# Substitutions in a minibinder against an archaeal TIGR00725 family protein

The target, a TIGR00725 family protein from Archaea: MKLKIGVMGSHEEPINKTLIKKSQQIGKAIAENDCILVNGATTGLPDEAAYGAKKNNGFVLGISPAHDYKEHIKKYKLPIKNYDTIVYTGFGFNLRNIVNIRTSDGVIFLRGSMGTLNEFTIAYEDKKIIGILEHFGGVSEFIDEIIEICKKYTGAKIIYESDPEELVKKLVKEIKKRNSR

The starting minibinder, 71 residues long: GRELFLLFRDPRGRIVFRLVVEFRNGATEEEVRALLADAAARSFGDPDATYTVRFARTEAEFRELEAEPAR

The site centred on the target strand from Thr85 to Tyr88, which paired with the binder's second strand through backbone hydrogen bonds. The binder loop that followed met the target's Ile80 to Asp84 loop. The binder's first helix lay across target Phe59 and Leu61 and reached toward Val99 and Asp105.

All structures were computed, and every change in binding reflects a model's assessment of the predicted interface rather than a measurement. Each design was built on the best one so far, called the template.

## E31Q

Glu31, in the binder's first helix, only grazed target Phe59. The substitution had no expected effect on affinity, and the template stayed as it was. Gln31 made the same marginal contact, suggesting that the charge mattered little here.

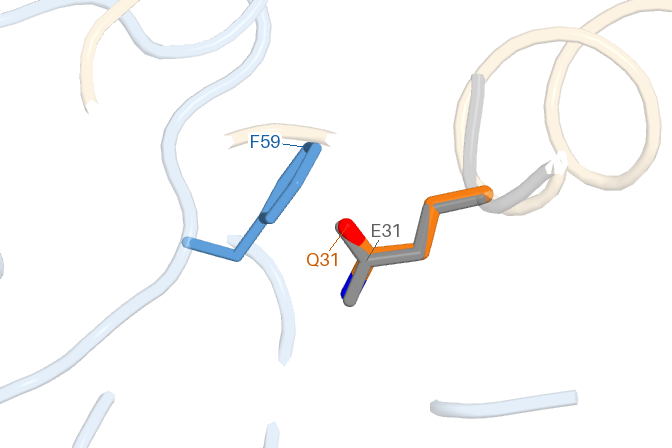
E31Q beside target Phe59, with the old side chain in gray, the new one in orange and target residues in blue. Dashes in these pictures mark polar contacts in a single prediction; the text counts only contacts that most of the models share.

## F23I

Phe23, on the binder's pairing strand, brushed target Asp84 and Thr85. The variant was predicted to associate more readily than the template, and replaced it.

Ile23 itself made little contact, but binder Arg24 gained a hydrogen bond to the target's Tyr83 backbone and packing against Asp84, while binder Val32 met target Thr85. A smaller, β-branched residue suits a strand and may have let its neighbours settle closer.

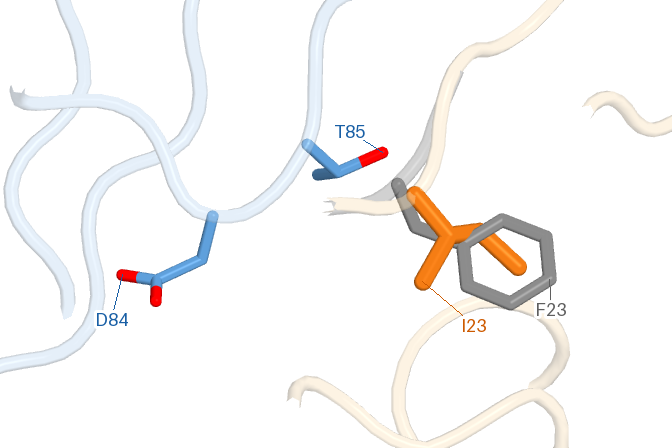
F23I with target Asp84 and Thr85.

## E22R

Binder Glu22 made backbone hydrogen bonds with target Thr85 and Ile86, and both hydrogen-bonded to and lay against Tyr88. For predicted binding, E22R was very harmful. The model could not place the binder with confidence, so the reason is uncertain, but arginine cannot stand in for a carboxylate as a hydrogen-bond acceptor.

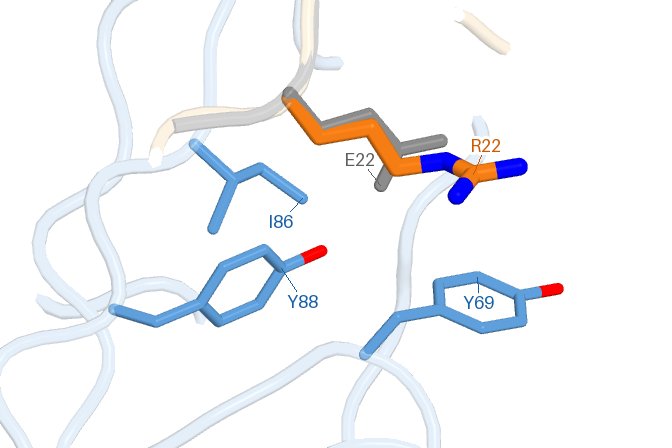
E22R with target Tyr69, Ile86 and Tyr88.

## V20A+E22R

Binder Val20 paired with the backbone of target Tyr88 and rested against that residue, as Glu22 did from further along the strand. In the prediction, this pair underperformed the template.

Ala20 kept valine's contacts. Arg22 still paired with target Ile86 and lay against Tyr69 and Tyr88, but lacked the hydrogen bonds to Thr85 and Tyr88. Binder Phe17 also lost target Phe91, and binder Arg24 lost Ile80. The penalty was milder than for E22R alone, perhaps because alanine left room for the arginine.

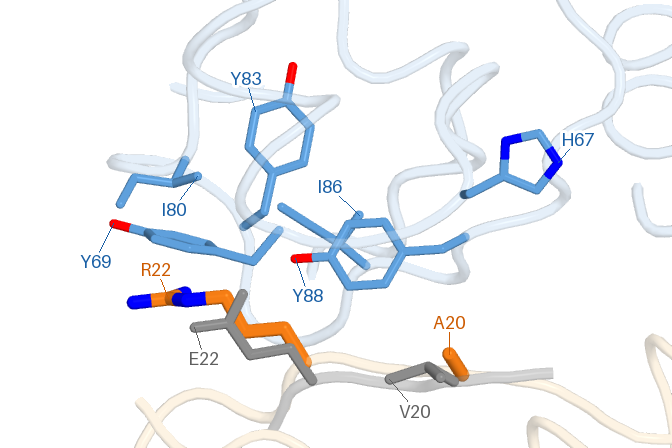
V20A+E22R with target residues including Tyr69, Ile80, Ile86 and Tyr88.

## L35G

Leu35, in the binder helix, nestled among target Lys4, Ile36, Phe59 and Leu61. The expected effect on affinity was detrimental, and no reliable binding arrangement emerged. Glycine probably left this largely hydrophobic patch uncovered, and may have loosened the helix too.

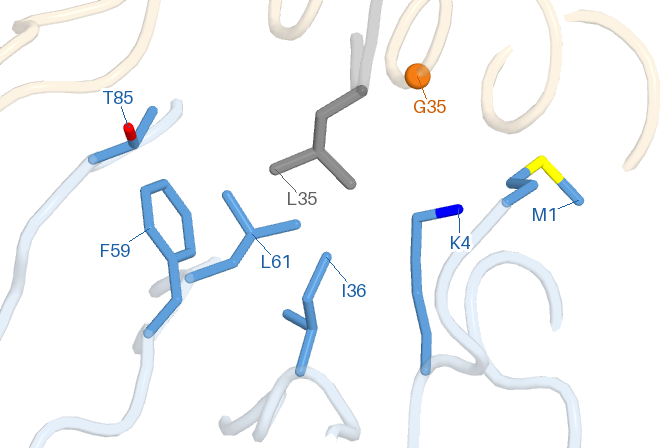
L35G with target residues including Lys4, Ile36, Phe59 and Leu61.

## R24E+N25H

In the binder loop, Arg24 hydrogen-bonded to the backbones of target Ile80, Tyr83 and Asp84 and lay along Ile80, Asp84 and Ile86. Its neighbour Asn25 bonded to the backbones of target Lys81 and Tyr83. The variant was predicted to associate far less readily than the template.

Its position on the target was uncertain. Backbone carbonyls need hydrogen-bond donors, which a glutamate side chain lacks, though the histidine may have shared the blame.

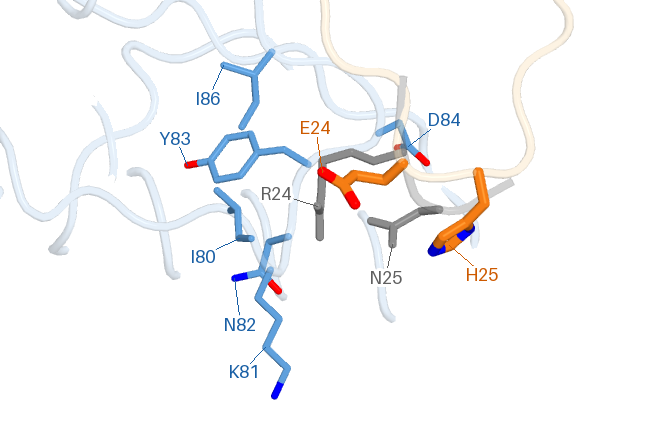
R24E+N25H with target Ile80 to Asp84 and Ile86.

## N25W+V32Q

Binder Asn25 held the target loop at Lys81 and Tyr83, while Val32 in the binder helix touched target Thr85. For modelled binding, the pair was severely harmful and left no trustworthy complex to inspect. Tryptophan may have been too bulky for the loop, or glutamine too long and polar beside Thr85; the two effects could not be separated.

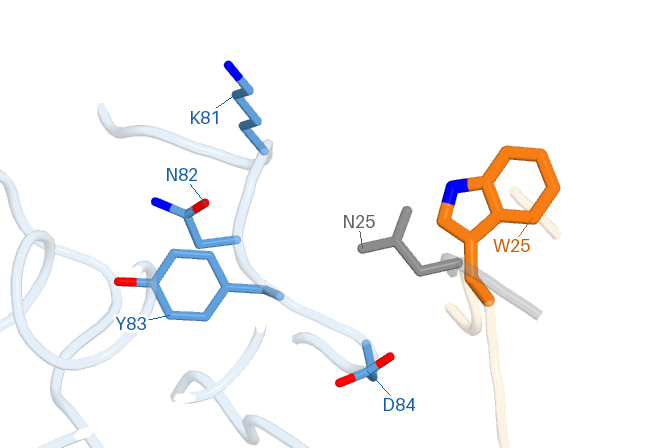
N25W with target Lys81, Asn82, Tyr83 and Asp84.

## V20F+R24E

Binder Val20 sat against target Tyr88, and binder Arg24 spanned the target's Ile80 to Asp84 loop. This design fell far short of the template in predicted binding, and its placement was unreliable. Losing arginine's donors was again a plausible cause, although crowding by the new ring could not be excluded.

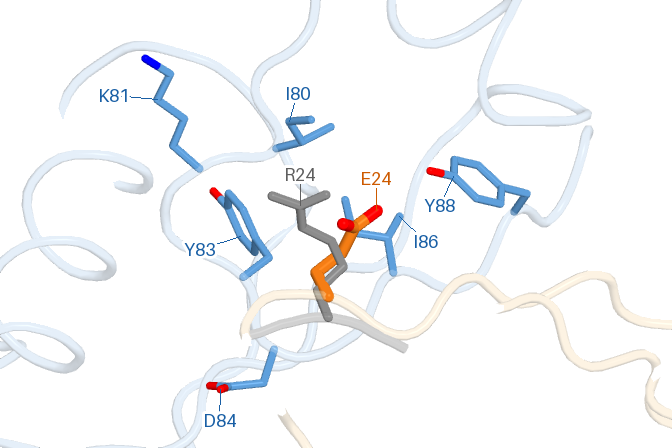
R24E with target residues including Ile80, Tyr83, Asp84 and Ile86.

## E22I+R24E

These substitutions replaced both the binder glutamate that bonded to target Tyr88 and the arginine that held the target loop. Their computed effect on affinity was detrimental. The model settled on no convincing complex, so contacts could not explain why the loss was smaller than in the other R24E designs. Both substitutions probably gave up side-chain hydrogen bonds.

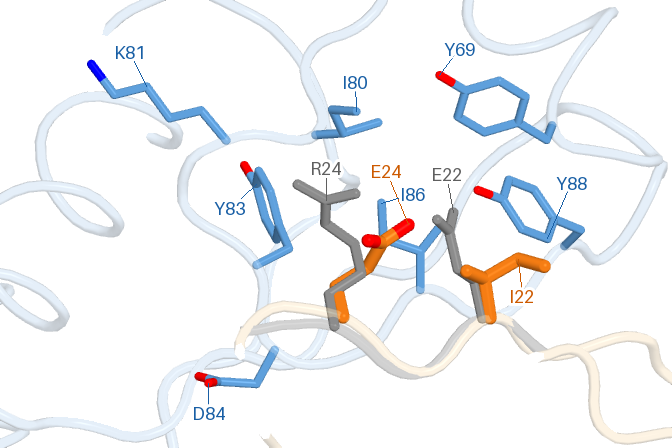
E22I+R24E with target residues including Ile80, Tyr83, Asp84 and Tyr88.

## V21W+S43L

Val21 on the binder strand touched target Val87, and Ser43, late in the binder helix, touched target Val99. The variant was expected to associate less readily than the template.

Trp21 spread across target Leu61, Thr85 and Val87, and Leu43 stayed on Val99. However, binder Leu35 lost target Lys4 and Leu61, and binder Phe44 lost Phe91. The added bulk may have displaced the helix.

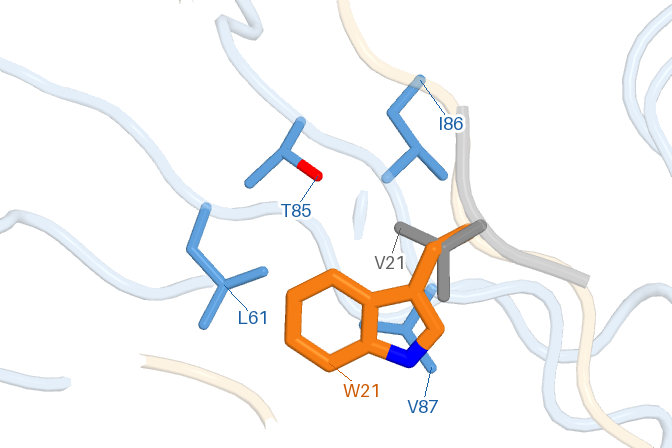
V21W with target Leu61, Thr85, Ile86 and Val87.

## E31Q+V32A

In the binder helix, Glu31 skimmed target Phe59 and Val32 leaned on target Thr85. For predicted binding, the pair was beneficial, and both substitutions joined F23I in the template.

Gln31 now packed against Phe59, while Ala32 scarcely reached Thr85. Binder Leu19 and Leu36 gained contact with target Val87, although binder Leu35 lost Lys4 and Leu61. Since E31Q had been neutral on the starting design, the smaller residue at 32 may have let the helix reseat, alone or with help from the glutamine.

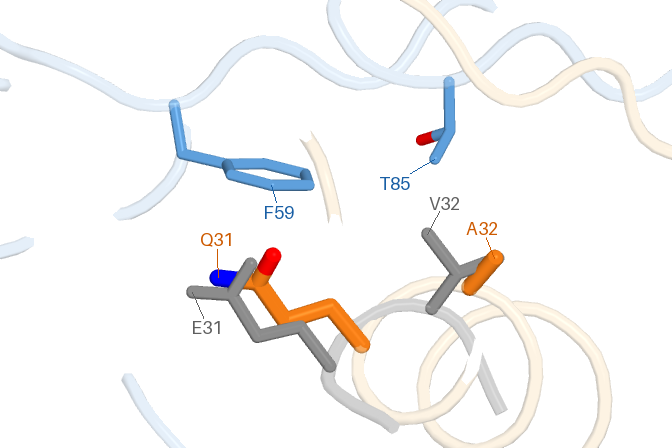
E31Q+V32A with target Phe59 and Thr85.

## F17V

Phe17, early in the binder's pairing strand, lay against target Phe91. The design outperformed the template by a wide predicted margin and took its place.

Val17 still touched Phe91, so the contacts alone did not explain the gain. Valine's preference for strands, or an easier fit beside the target ring, may have contributed.

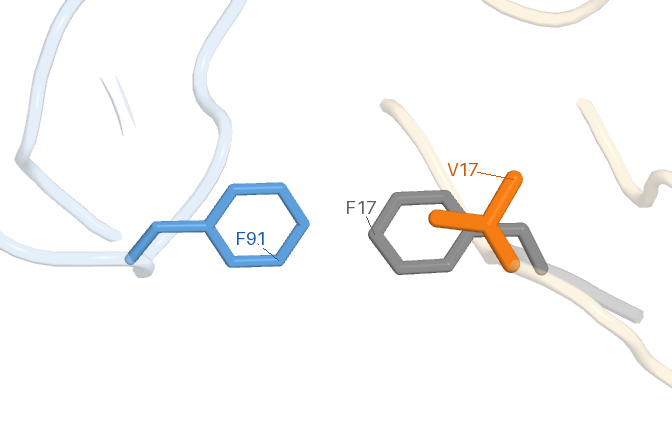
F17V with target Phe91.

## L19F+I23V

On the binder strand, Leu19 covered target Val87 and Thr89, while Ile23 only just reached target Asp84. The expected effect on affinity was strongly detrimental.

Phe19 kept leucine's partners and added target Phe91, and Val23 remained peripheral, but binder Val21 lost target Thr85. The ring may have wedged the strand out of position, or the shorter residue at 23 may have supported it less well.

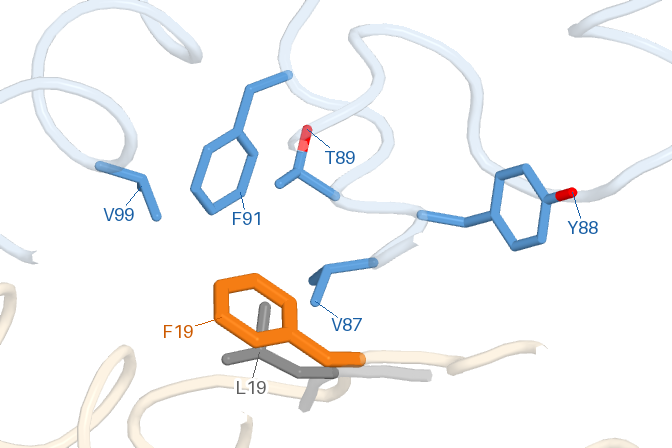
L19F with target residues including Val87, Thr89 and Phe91.

## R24V

In this template, binder Arg24 hydrogen-bonded to the backbones of target Ile80, Tyr83 and Asp84, and packed against those residues and Ile86. The variant was predicted to associate much less readily than the template.

Val24 kept only the backbone pairing with Asp84 and the contact with Ile86. Binder Asn25 picked up contacts with target Tyr83 and Asp84, which evidently did not compensate. This single substitution pointed to arginine's reach and hydrogen-bond donors as the useful features.

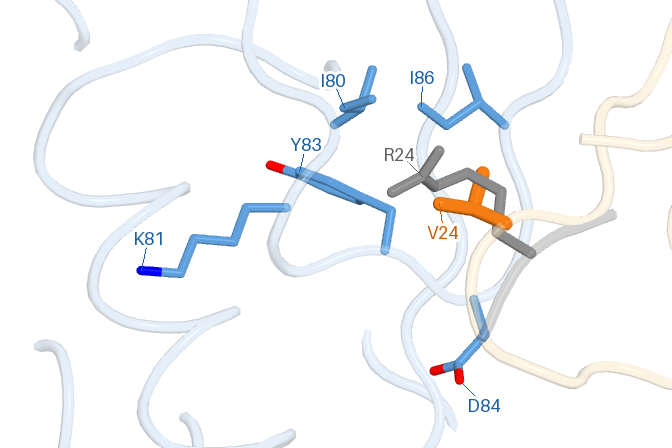
R24V with target Ile80, Lys81, Tyr83, Asp84 and Ile86.

## R42H

Arg42 in the binder helix formed a salt bridge with target Asp105 and lay against Arg102 and Thr103, close to the like charges of target Lys4 and Lys128. For computed binding, R42H was very harmful.

His42 made only a backbone hydrogen bond to Arg102. Histidine is shorter and mostly neutral, and the lost salt bridge and packing apparently outweighed any relief from repulsion.

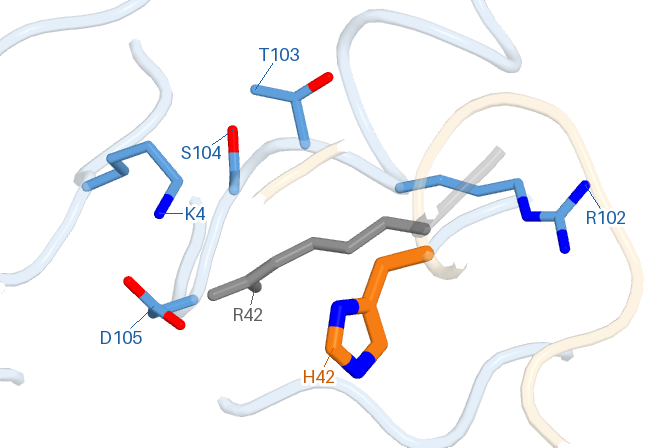
R42H with target Lys4 and Arg102 to Asp105.

## S43L

Binder Ser43 sat against target Val99 and made a backbone hydrogen bond to Arg102. In the model, S43L greatly underperformed the template.

Leu43 kept both interactions, but neighbouring Phe44 lost target Phe91 and Val99, and binder Val21 lost Thr85. Phe44 had also left Phe91 in V21W+S43L, suggesting that leucine here pushed the end of the helix away.

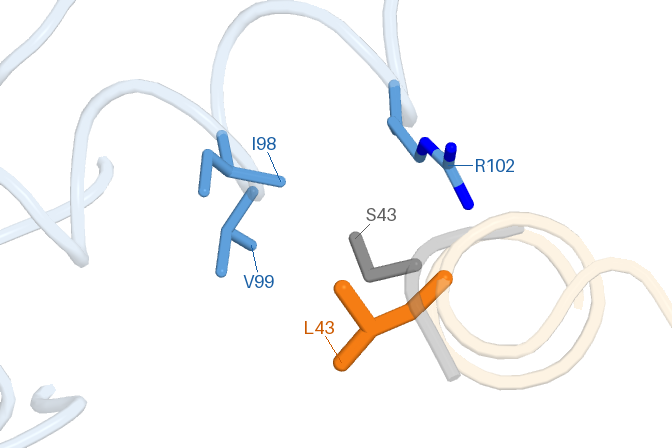
S43L with target Ile98, Val99 and Arg102.

## V20S

Binder Val20 met target Tyr88 through both backbone pairing and packing. No appreciable effect on affinity was predicted for V20S, and the template kept its valine.

Ser20 preserved the backbone hydrogen bond but gave up the packing, and binder Leu19 lost target Val87. The main chain therefore seemed to do most of the work at this position.

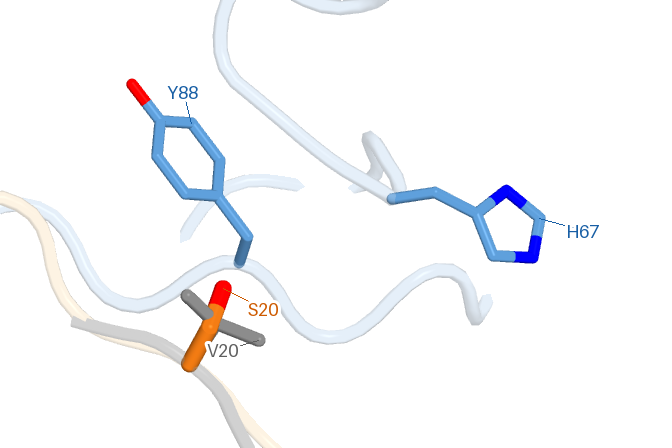
V20S with target His67 and Tyr88.

## F17V+F23I+E31Q+V32A

The best design overall carried these four substitutions. It was predicted to bind far better than the start, and its interface was modelled with confidence.

Its sequence: GRELFLLFRDPRGRIVVRLVVEIRNGATEEQARALLADAAARSFGDPDATYTVRFARTEAEFRELEAEPAR

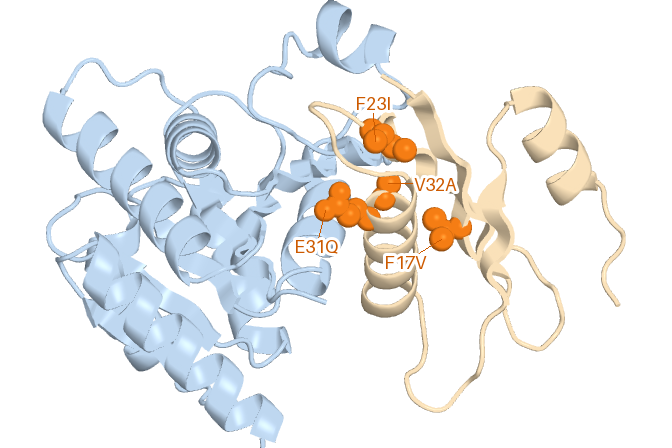
The whole final complex, with the target in pale blue, the binder in pale orange and the side chains of F17V+F23I+E31Q+V32A as orange spheres.

## What this target wants from a binder

The predictions favored a binder strand paired with target Ile86 and Tyr88 and lined with modest aliphatic side chains: Val17, Leu19, Val21 and Ile23. Valine at 17 and isoleucine at 23 each did better than phenylalanine, while position 20 tolerated serine.

The favored polar anchors were binder Glu22, as a hydrogen-bond partner for target Tyr88, binder Arg24, as a long donor to the target loop's backbone, and binder Arg42, bridging to target Asp105. Binder Asn25 also bonded to that loop, though it was never varied alone.

Along the binder helix, the models preferred hydrophobic Leu35 against target Phe59, Gln31 together with a small Ala32, and a small Ser43 that left Phe44 on target Phe91 and Val99. They disfavored reversing the charge at 22, replacing either anchoring arginine, glycine at 35 and leucine at 43. Designs with large aromatics at 19, 20, 21 or 25 also fared worse, though each carried a second substitution.